# Editing a minibinder against inosine/xanthosine triphosphatase

The target is inosine/xanthosine triphosphatase from the Microgenomates group.

Target sequence: MQIFVGSTNPVKINAVTQAVAETFPTAVITSLDVPSGIADQPRSDQETRRGAYNRAVAAMHDGFDQLKLKYPKTNKNAEVLAIGLEGGVFEMPDSELWSTVWACVVDAQGNTFESNGARFKVPDTIAKAIRAGGEMGPVVSKLMGGKDIRRGQGAIGVITNNFIDRTEEYSVIAKMALGLWYGQDWQKNASIS

Starting binder sequence: SDVPEEDLKYYRALKKEIKSYGNGFLVIPLNYIMMIKDKEERRRKLRELTEEFREWVKEEEKQ

Co-folded model of the target and the binder:
Amino acid sequence: MQIFVGSTNPVKINAVTQAVAETFPTAVITSLDVPSGIADQPRSDQETRRGAYNRAVAAMHDGFDQLKLKYPKTNKNAEVLAIGLEGGVFEMPDSELWSTVWACVVDAQGNTFESNGARFKVPDTIAKAIRAGGEMGPVVSKLMGGKDIRRGQGAIGVITNNFIDRTEEYSVIAKMALGLWYGQDWQKNASIS
Amino acid sequence: SDVPEEDLKYYRALKKEIKSYGNGFLVIPLNYIMMIKDKEERRRKLRELTEEFREWVKEEEKQ
Repeated sequence: MQIFVGSTNPVKINAVTQAVAETFPTAVITSLDVPSGIADQPRSDQETRRGAYNRAVAAMHDGFDQLKLKYPKTNKNAEVLAIGLEGGVFEMPDSELWSTVWACVVDAQGNTFESNGARFKVPDTIAKAIRAGGEMGPVVSKLMGGKDIRRGQGAIGVITNNFIDRTEEYSVIAKMALGLWYGQDWQKNASIS
Repeated sequence: SDVPEEDLKYYRALKKEIKSYGNGFLVIPLNYIMMIKDKEERRRKLRELTEEFREWVKEEEKQ
């Protein structure tokens, strides 16, 4: 099994690795630097979703070109997947800013399998800075005295005092989207529909 | 989306035809082309992909 990840961010790569480790322990995970086609800080649920889709499609496309150099002829193999992960923010009523993650899995036939989750209310001090044009990572880094938080804990790790980190957050969402692909034929094996 | 409706109609028709031949491997480059923001480049790439698909169809029909 080959999985193309539409990001070079180690957190996203580790999340996908963790998501498949039990079911596909021999999966080859390949990272690709691809555009999201949206703003660096997505500011709506739909924009965040679009970014995840764009990353998945671009990763499959660019990874498919690499396979032609290394694995010519196998572009219809059901064991080739691409995944895009995008974090963003969105507005809720009563001046609440919320964070979410979207995942999109694409197979070699262009079918899509999508999930979202890990939605949380952004603390007010962070939300104010994001609404003023800031991005989640840099804003949290500034509040922590300029420390780079992107390598391990991420903003959620800081906000939760390391109760959960960004890798764990992404891993659950990635596993859900991969799970929808994995189980896509469930009705063909069931007599109830 | 800034894609003109006529281009979306072309995309949907081409996608449907590709899928009807069981040739899903062209859906990926098709969807990638639709991410191109420059209208003229996108249209050029769509024509190139259409030609590739038609050649593939001709080769399949020889067998």

All structures and binding effects described here are computed predictions, not measurements.

## Binder helix 2 and the target surface it faces

The first design makes the edit Tyr32Leu in binder helix 2, where the tyrosine rests against the target's helical residues Ala58 and His61. It ranks lower than the starting binder, which remains the template, the best design so far and the base for the next edit. The model cannot place the edited binder with confidence. Leucine may be too small to cover the surface that the flat ring covers.

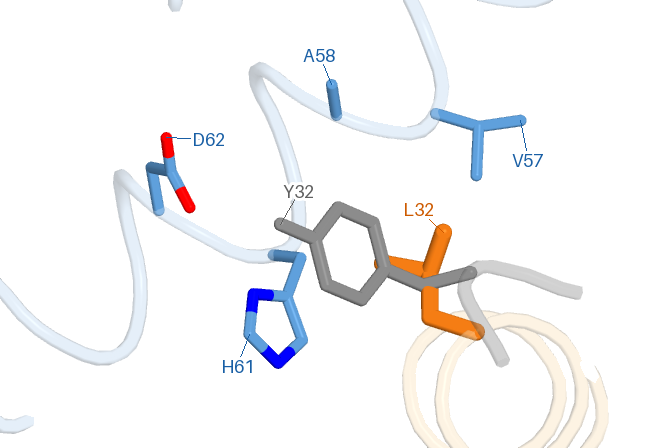
Tyr32Leu near target Val57, Ala58, His61 and Asp62, with the old side chain in gray, the new one in orange and target residues in blue. Here and below, any dashes link polar atoms that lie close in one sampled model; a bond that most other predictions lack is treated as absent in the text.

Tyr32Val replaces the same ring, on target Ala58 and His61, with a short, branched side chain. The edit is expected to reduce affinity and is dropped. Again no reliable complex emerges. Valine has less reach than leucine and is less suited to a helix, and either could contribute.

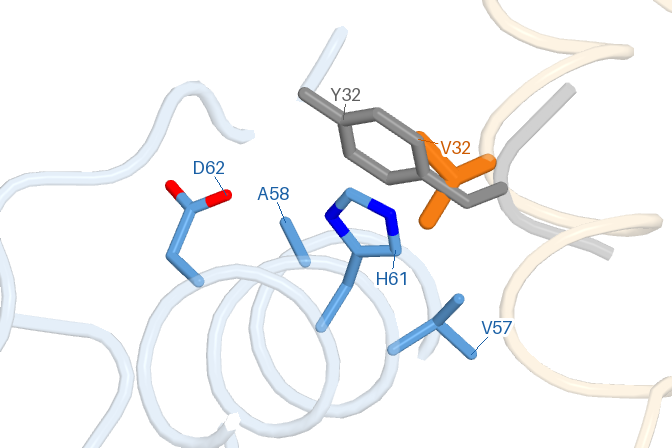
Tyr32Val beside target Val57, Ala58, His61 and Asp62.

Phe25Tyr adds a hydroxyl to a helix 2 ring that only grazes target Ala108 and Gln109. This is predicted to be beneficial, and the design becomes the template. Binder Tyr25 now lies against Tyr71 in a target loop, which suggests that an aromatic pairing is worth more than the earlier glancing contact.

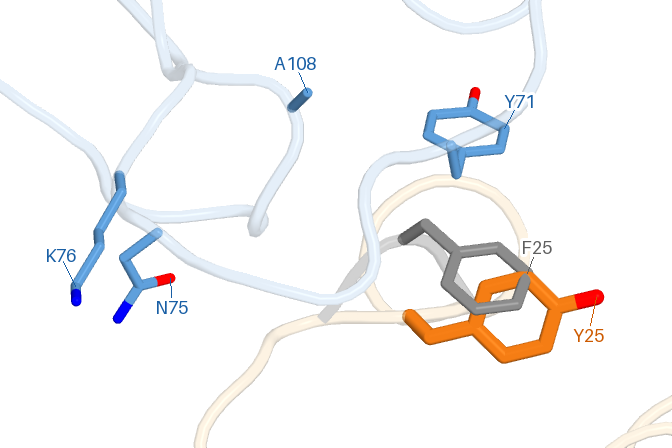
Phe25Tyr with target Tyr71, Asn75, Lys76 and Ala108.

## Binder helices 1 and 2 and the loop between them

The next design combines Lys19Gln and Tyr32Arg. Lys19, in binder helix 1, just brushes target Asn111, while Tyr32 covers target Ala58 and His61. The pair is predicted to be strongly damaging, so the template stands. No dependable pose is found. A flexible, charged arginine is plausibly a poor substitute for the ring, though the effects of the two edits cannot be separated.

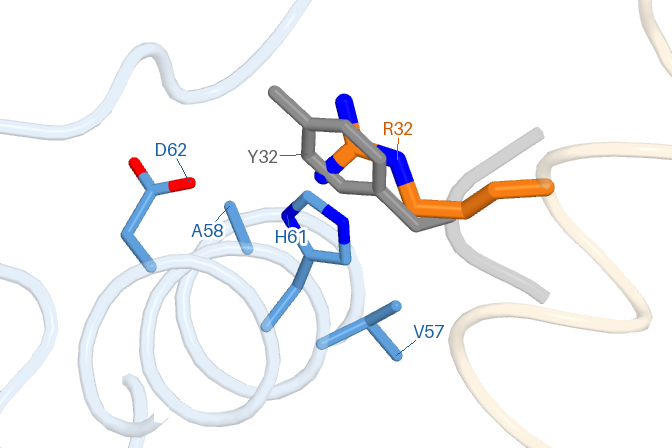
Tyr32Arg near target Val57, Ala58, His61 and Asp62.

Asn23Pro comes together with Ile28Phe. In the binder loop, Asn23 leans on target Lys73 and hydrogen bonds to its backbone. In helix 2, Ile28 nestles among target Met60, His61, Tyr71, Ala108 and Gly110. By the model, this design is far less likely to bind, and it is discarded. Its placement is uncertain, but proline lacks asparagine's hydrogen-bond donors, and phenylalanine may crowd the space that isoleucine fills.

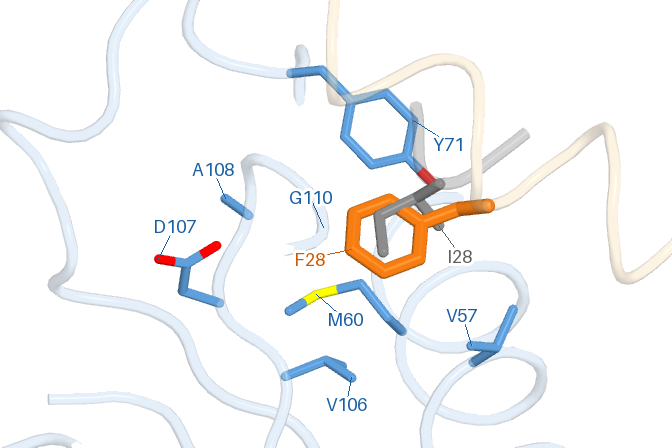
Ile28Phe among target Val57, Met60, Tyr71, Val106, Asp107, Ala108 and Gly110.

Another design pairs Lys19Tyr with Asn31Met. Binder Lys19 hardly reaches target Asn111, while Asn31, in helix 2, hydrogen bonds to target Tyr53 and touches Val57. The design ranks far higher, and both edits enter the template. Tyr19 forms a hydrogen bond to the backbone of target Gln109, and Met31 trades the hydrogen bond at its position for packing against target Tyr53, Val57 and Gly110. A long, nonpolar side chain probably suits this patch between helix and strand, but either edit could supply most of the gain.

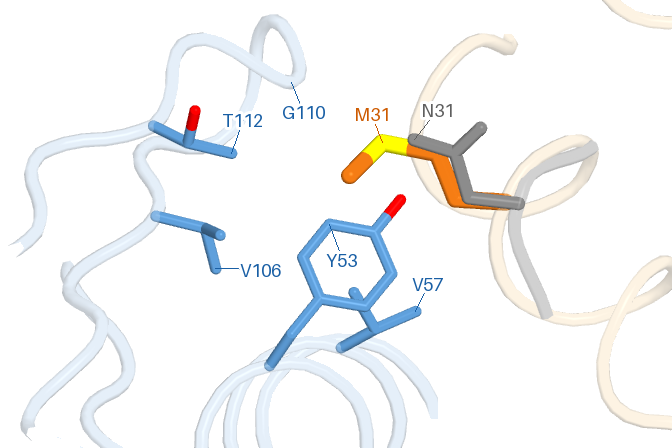
Asn31Met with target Tyr53, Val57, Val106, Gly110 and Thr112.

Asn23Ser and Gly24Ile alter the junction of the binder loop and helix 2. In this template, Asn23 bonds to the backbone of target Lys73 and touches Thr74, and the Gly24 backbone hydrogen bonds to target Gln109. The edits are predicted to be deleterious and are not kept. Ser23 finds no lasting partner, and Ile24 meets target Lys73, Asn75 and Gln109 without the hydrogen bond. Binder Val27 and Ile28 both lose target Gly110, and Ile28 also loses Val106, so the added bulk may nudge helix 2 off the target strands.

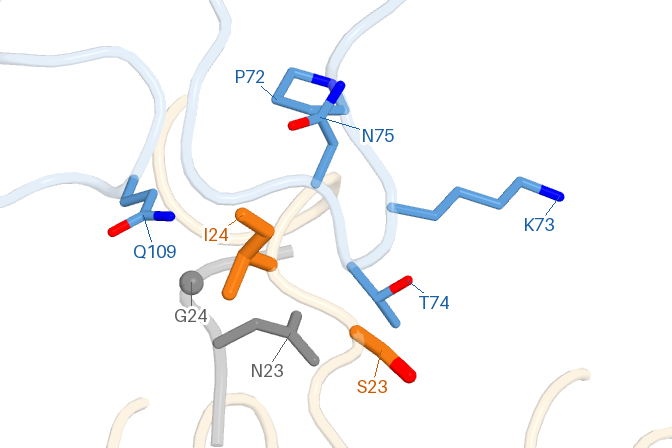
Gly24Ile and Asn23Ser near target Pro72, Lys73, Thr74, Asn75 and Gln109.

Gly24Glu and Pro29Ile both fall in helix 2, where Gly24 bonds to target Gln109 and Pro29 sits against target Tyr71. This design ranks far lower, leaving the template unchanged. Glu24 rests on target Ala108 and Gln109, and Ile29 only skims His61. New packing appears elsewhere, including binder Ile28 on target Phe64, but the hydrogen bonds from binder positions 19, 23 and 24 vanish. Position 24 may have little room for a side chain, although neither replacement is tested alone.

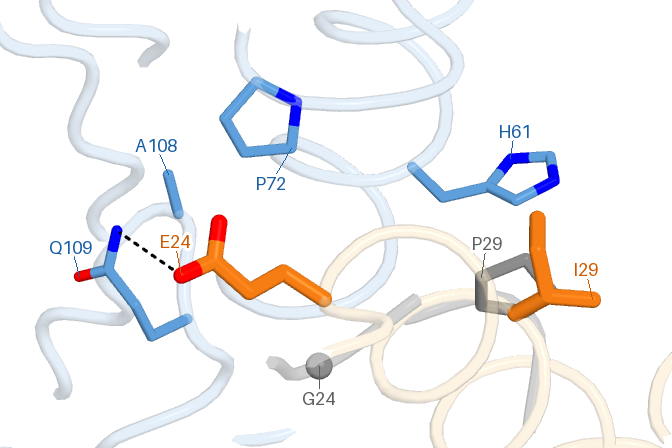
Gly24Glu and Pro29Ile, with the old binder laid onto the new pose, near target His61, Pro72, Ala108 and Gln109.

Tyr11Trp and Tyr19Trp enlarge two rings in helix 1. Binder Tyr11 makes only faint contact with target Tyr53, while Tyr19 bonds to the backbone of target Gln109. The pair is expected to reduce affinity sharply and is set aside. Trp11 has no consistent contact, and Trp19 lies on target Asn111 with no hydrogen bond. Losing that bond is a plausible cost, though Trp11 may share the blame.

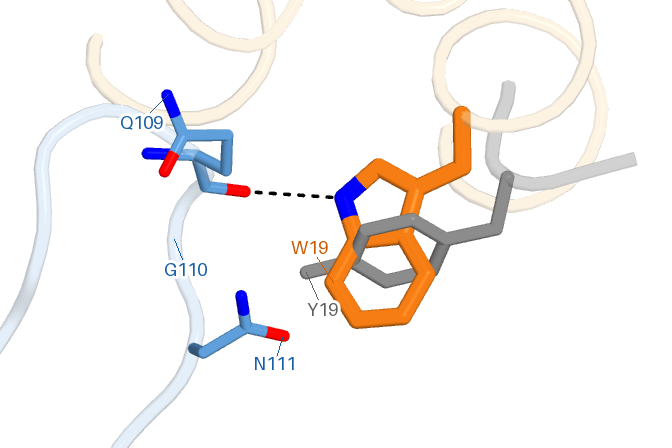
Tyr19Trp beside target Gln109, Gly110 and Asn111.

## Binder helix 3

Leu46Met changes a helix 3 residue that has no persistent contact with the target. The edit is predicted to be neutral, and the template keeps leucine. Methionine does not engage the target either, as might be expected of a conservative swap away from the interface.

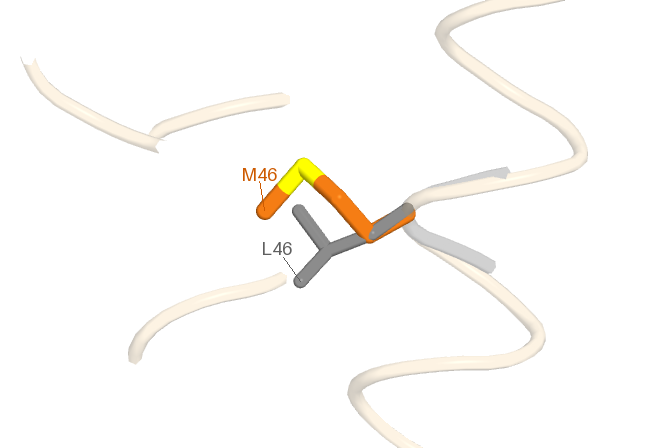
Leu46Met, with no target residue close enough to be drawn.

## Around target Met60, His61 and Tyr71

Tyr32Phe removes the hydroxyl from the binder ring that covers target Ala58 and His61. It is predicted to be tolerated, ranking about level with the template, which retains tyrosine. Phe32 keeps both contacts. Taken with the leucine and valine designs, this suggests that the aromatic ring matters and the hydroxyl adds little.

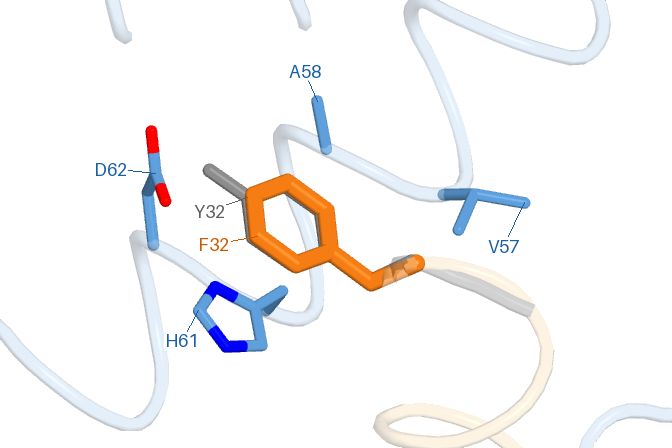
Tyr32Phe near target Val57, Ala58, His61 and Asp62.

Pro29Ser replaces the helix 2 proline that touches target Tyr71. The design is more likely to bind, by the model, and becomes the template. Ser29 merely grazes target His61, so its own contacts do not explain the gain. Elsewhere, binder Tyr25 gains target Phe64, binder Tyr19 moves its hydrogen bond from target Gln109 to Asn111 and packs there, and binder Asn23 lets go of target Lys73 and Thr74. Removing proline may let the helix settle differently. The earlier Pro29Ile also removes it, but brings a bulkier side chain and comes with Gly24Glu, either of which could mask a benefit.

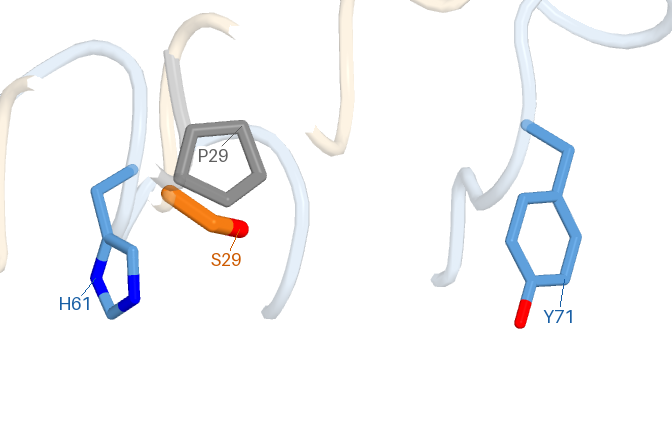
Pro29Ser with target His61 and Tyr71.

Asn23Pro and Ile28Phe return on this new template. Binder Asn23 now only brushes target Tyr71 and Pro72, while Ile28 fits against target Met60, His61, Phe64 and Gly110. The pair is again predicted to be highly deleterious and is rejected. The model settles on no trustworthy pose. With no hydrogen bond to the target left for Asn23 to lose, crowding by Phe28 looks more plausible, although proline could still distort the loop.

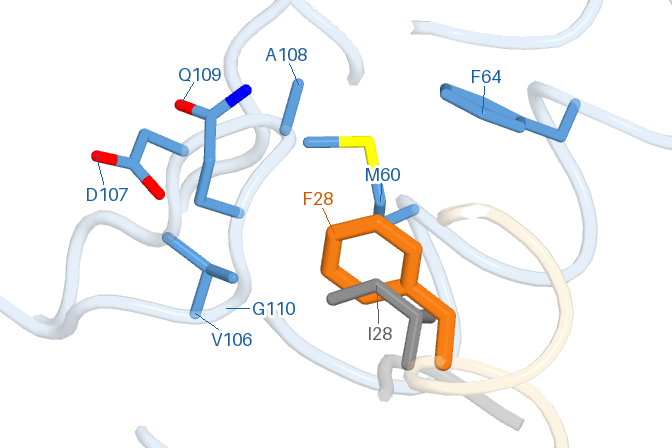
Ile28Phe among target Met60, Phe64, Val106, Asp107, Ala108, Gln109 and Gly110.

Tyr32Phe is also repeated, with the tyrosine still on target Ala58 and His61. The predicted effect is neutral, and Tyr32 stays. Phenylalanine holds the same contacts, supporting the idea that the ring does the work.

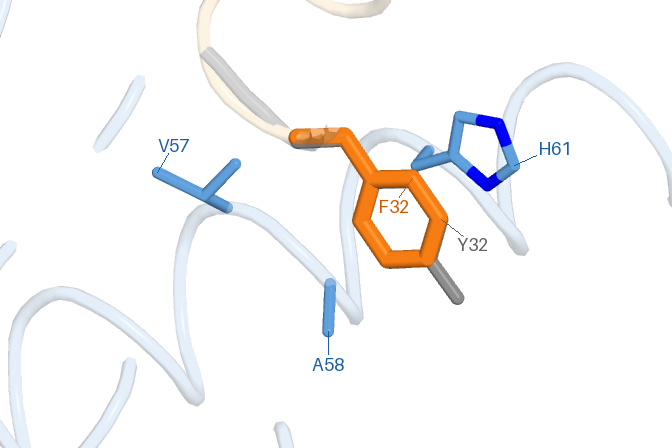
Tyr32Phe beside target Val57, Ala58 and His61.

Ile28Leu moves the branch point of the side chain that sits on target Met60, His61, Phe64 and Gly110. The design ranks lower, so the template keeps isoleucine. Leu28 loses target His61 and gains Ala108 while retaining the other partners. Because the two side chains are the same size, this site appears sensitive to shape.

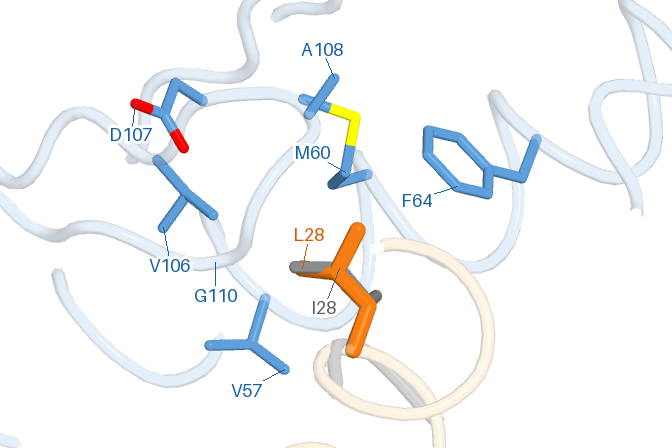
Ile28Leu among target Val57, Met60, Phe64, Val106, Asp107, Ala108 and Gly110.

## The whole interface

The best design overall carries Lys19Tyr, Phe25Tyr, Pro29Ser and Asn31Met. It ranks far higher than the starting binder, and its interface is predicted with confidence.

Final binder sequence: SDVPEEDLKYYRALKKEIYSYGNGYLVISLMYIMMIKDKEERRRKLRELTEEFREWVKEEEKQ

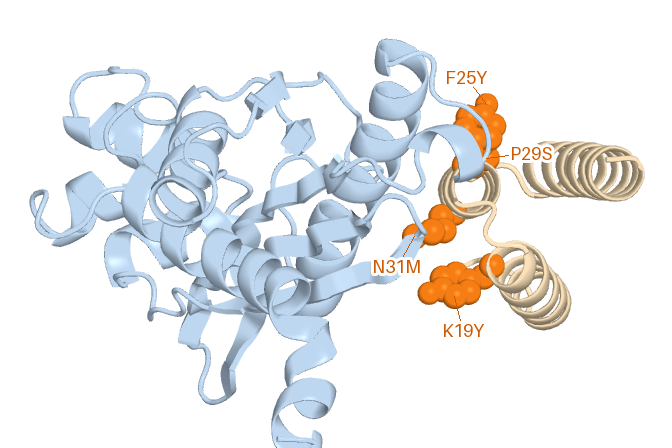
The final complex, with the target in pale blue, the binder in pale orange and the side chains that differ from the start as orange spheres.

The predictions favor a binder whose helix 2 lays nonpolar and aromatic side chains along the target's helical surface from Tyr53 to Phe64. That means isoleucine at binder position 28, tyrosine or phenylalanine at 32, and tyrosine at 25 to meet target Phe64, Lys70 and Tyr71. Binder Met31 and Tyr19 are favored as a pair, the first for packing and the second for a hydrogen bond, and serine is preferred to proline at 29.

Unedited positions complete the modelled interface. Binder Met35 covers target Asn54 and Val57, and binder Leu26, Glu52 and Trp56 gather around target Tyr71. Binder Lys37 bonds to the backbone of target Gly37, and binder Glu60 forms a salt bridge with target Lys73.

The predictions disfavor leucine or valine at binder position 32 and leucine at 28. With less certainty, because these edits come only in pairs, they also argue against arginine at 32, phenylalanine at 28, proline at 23, tryptophan at 19 and bulky replacements for Gly24.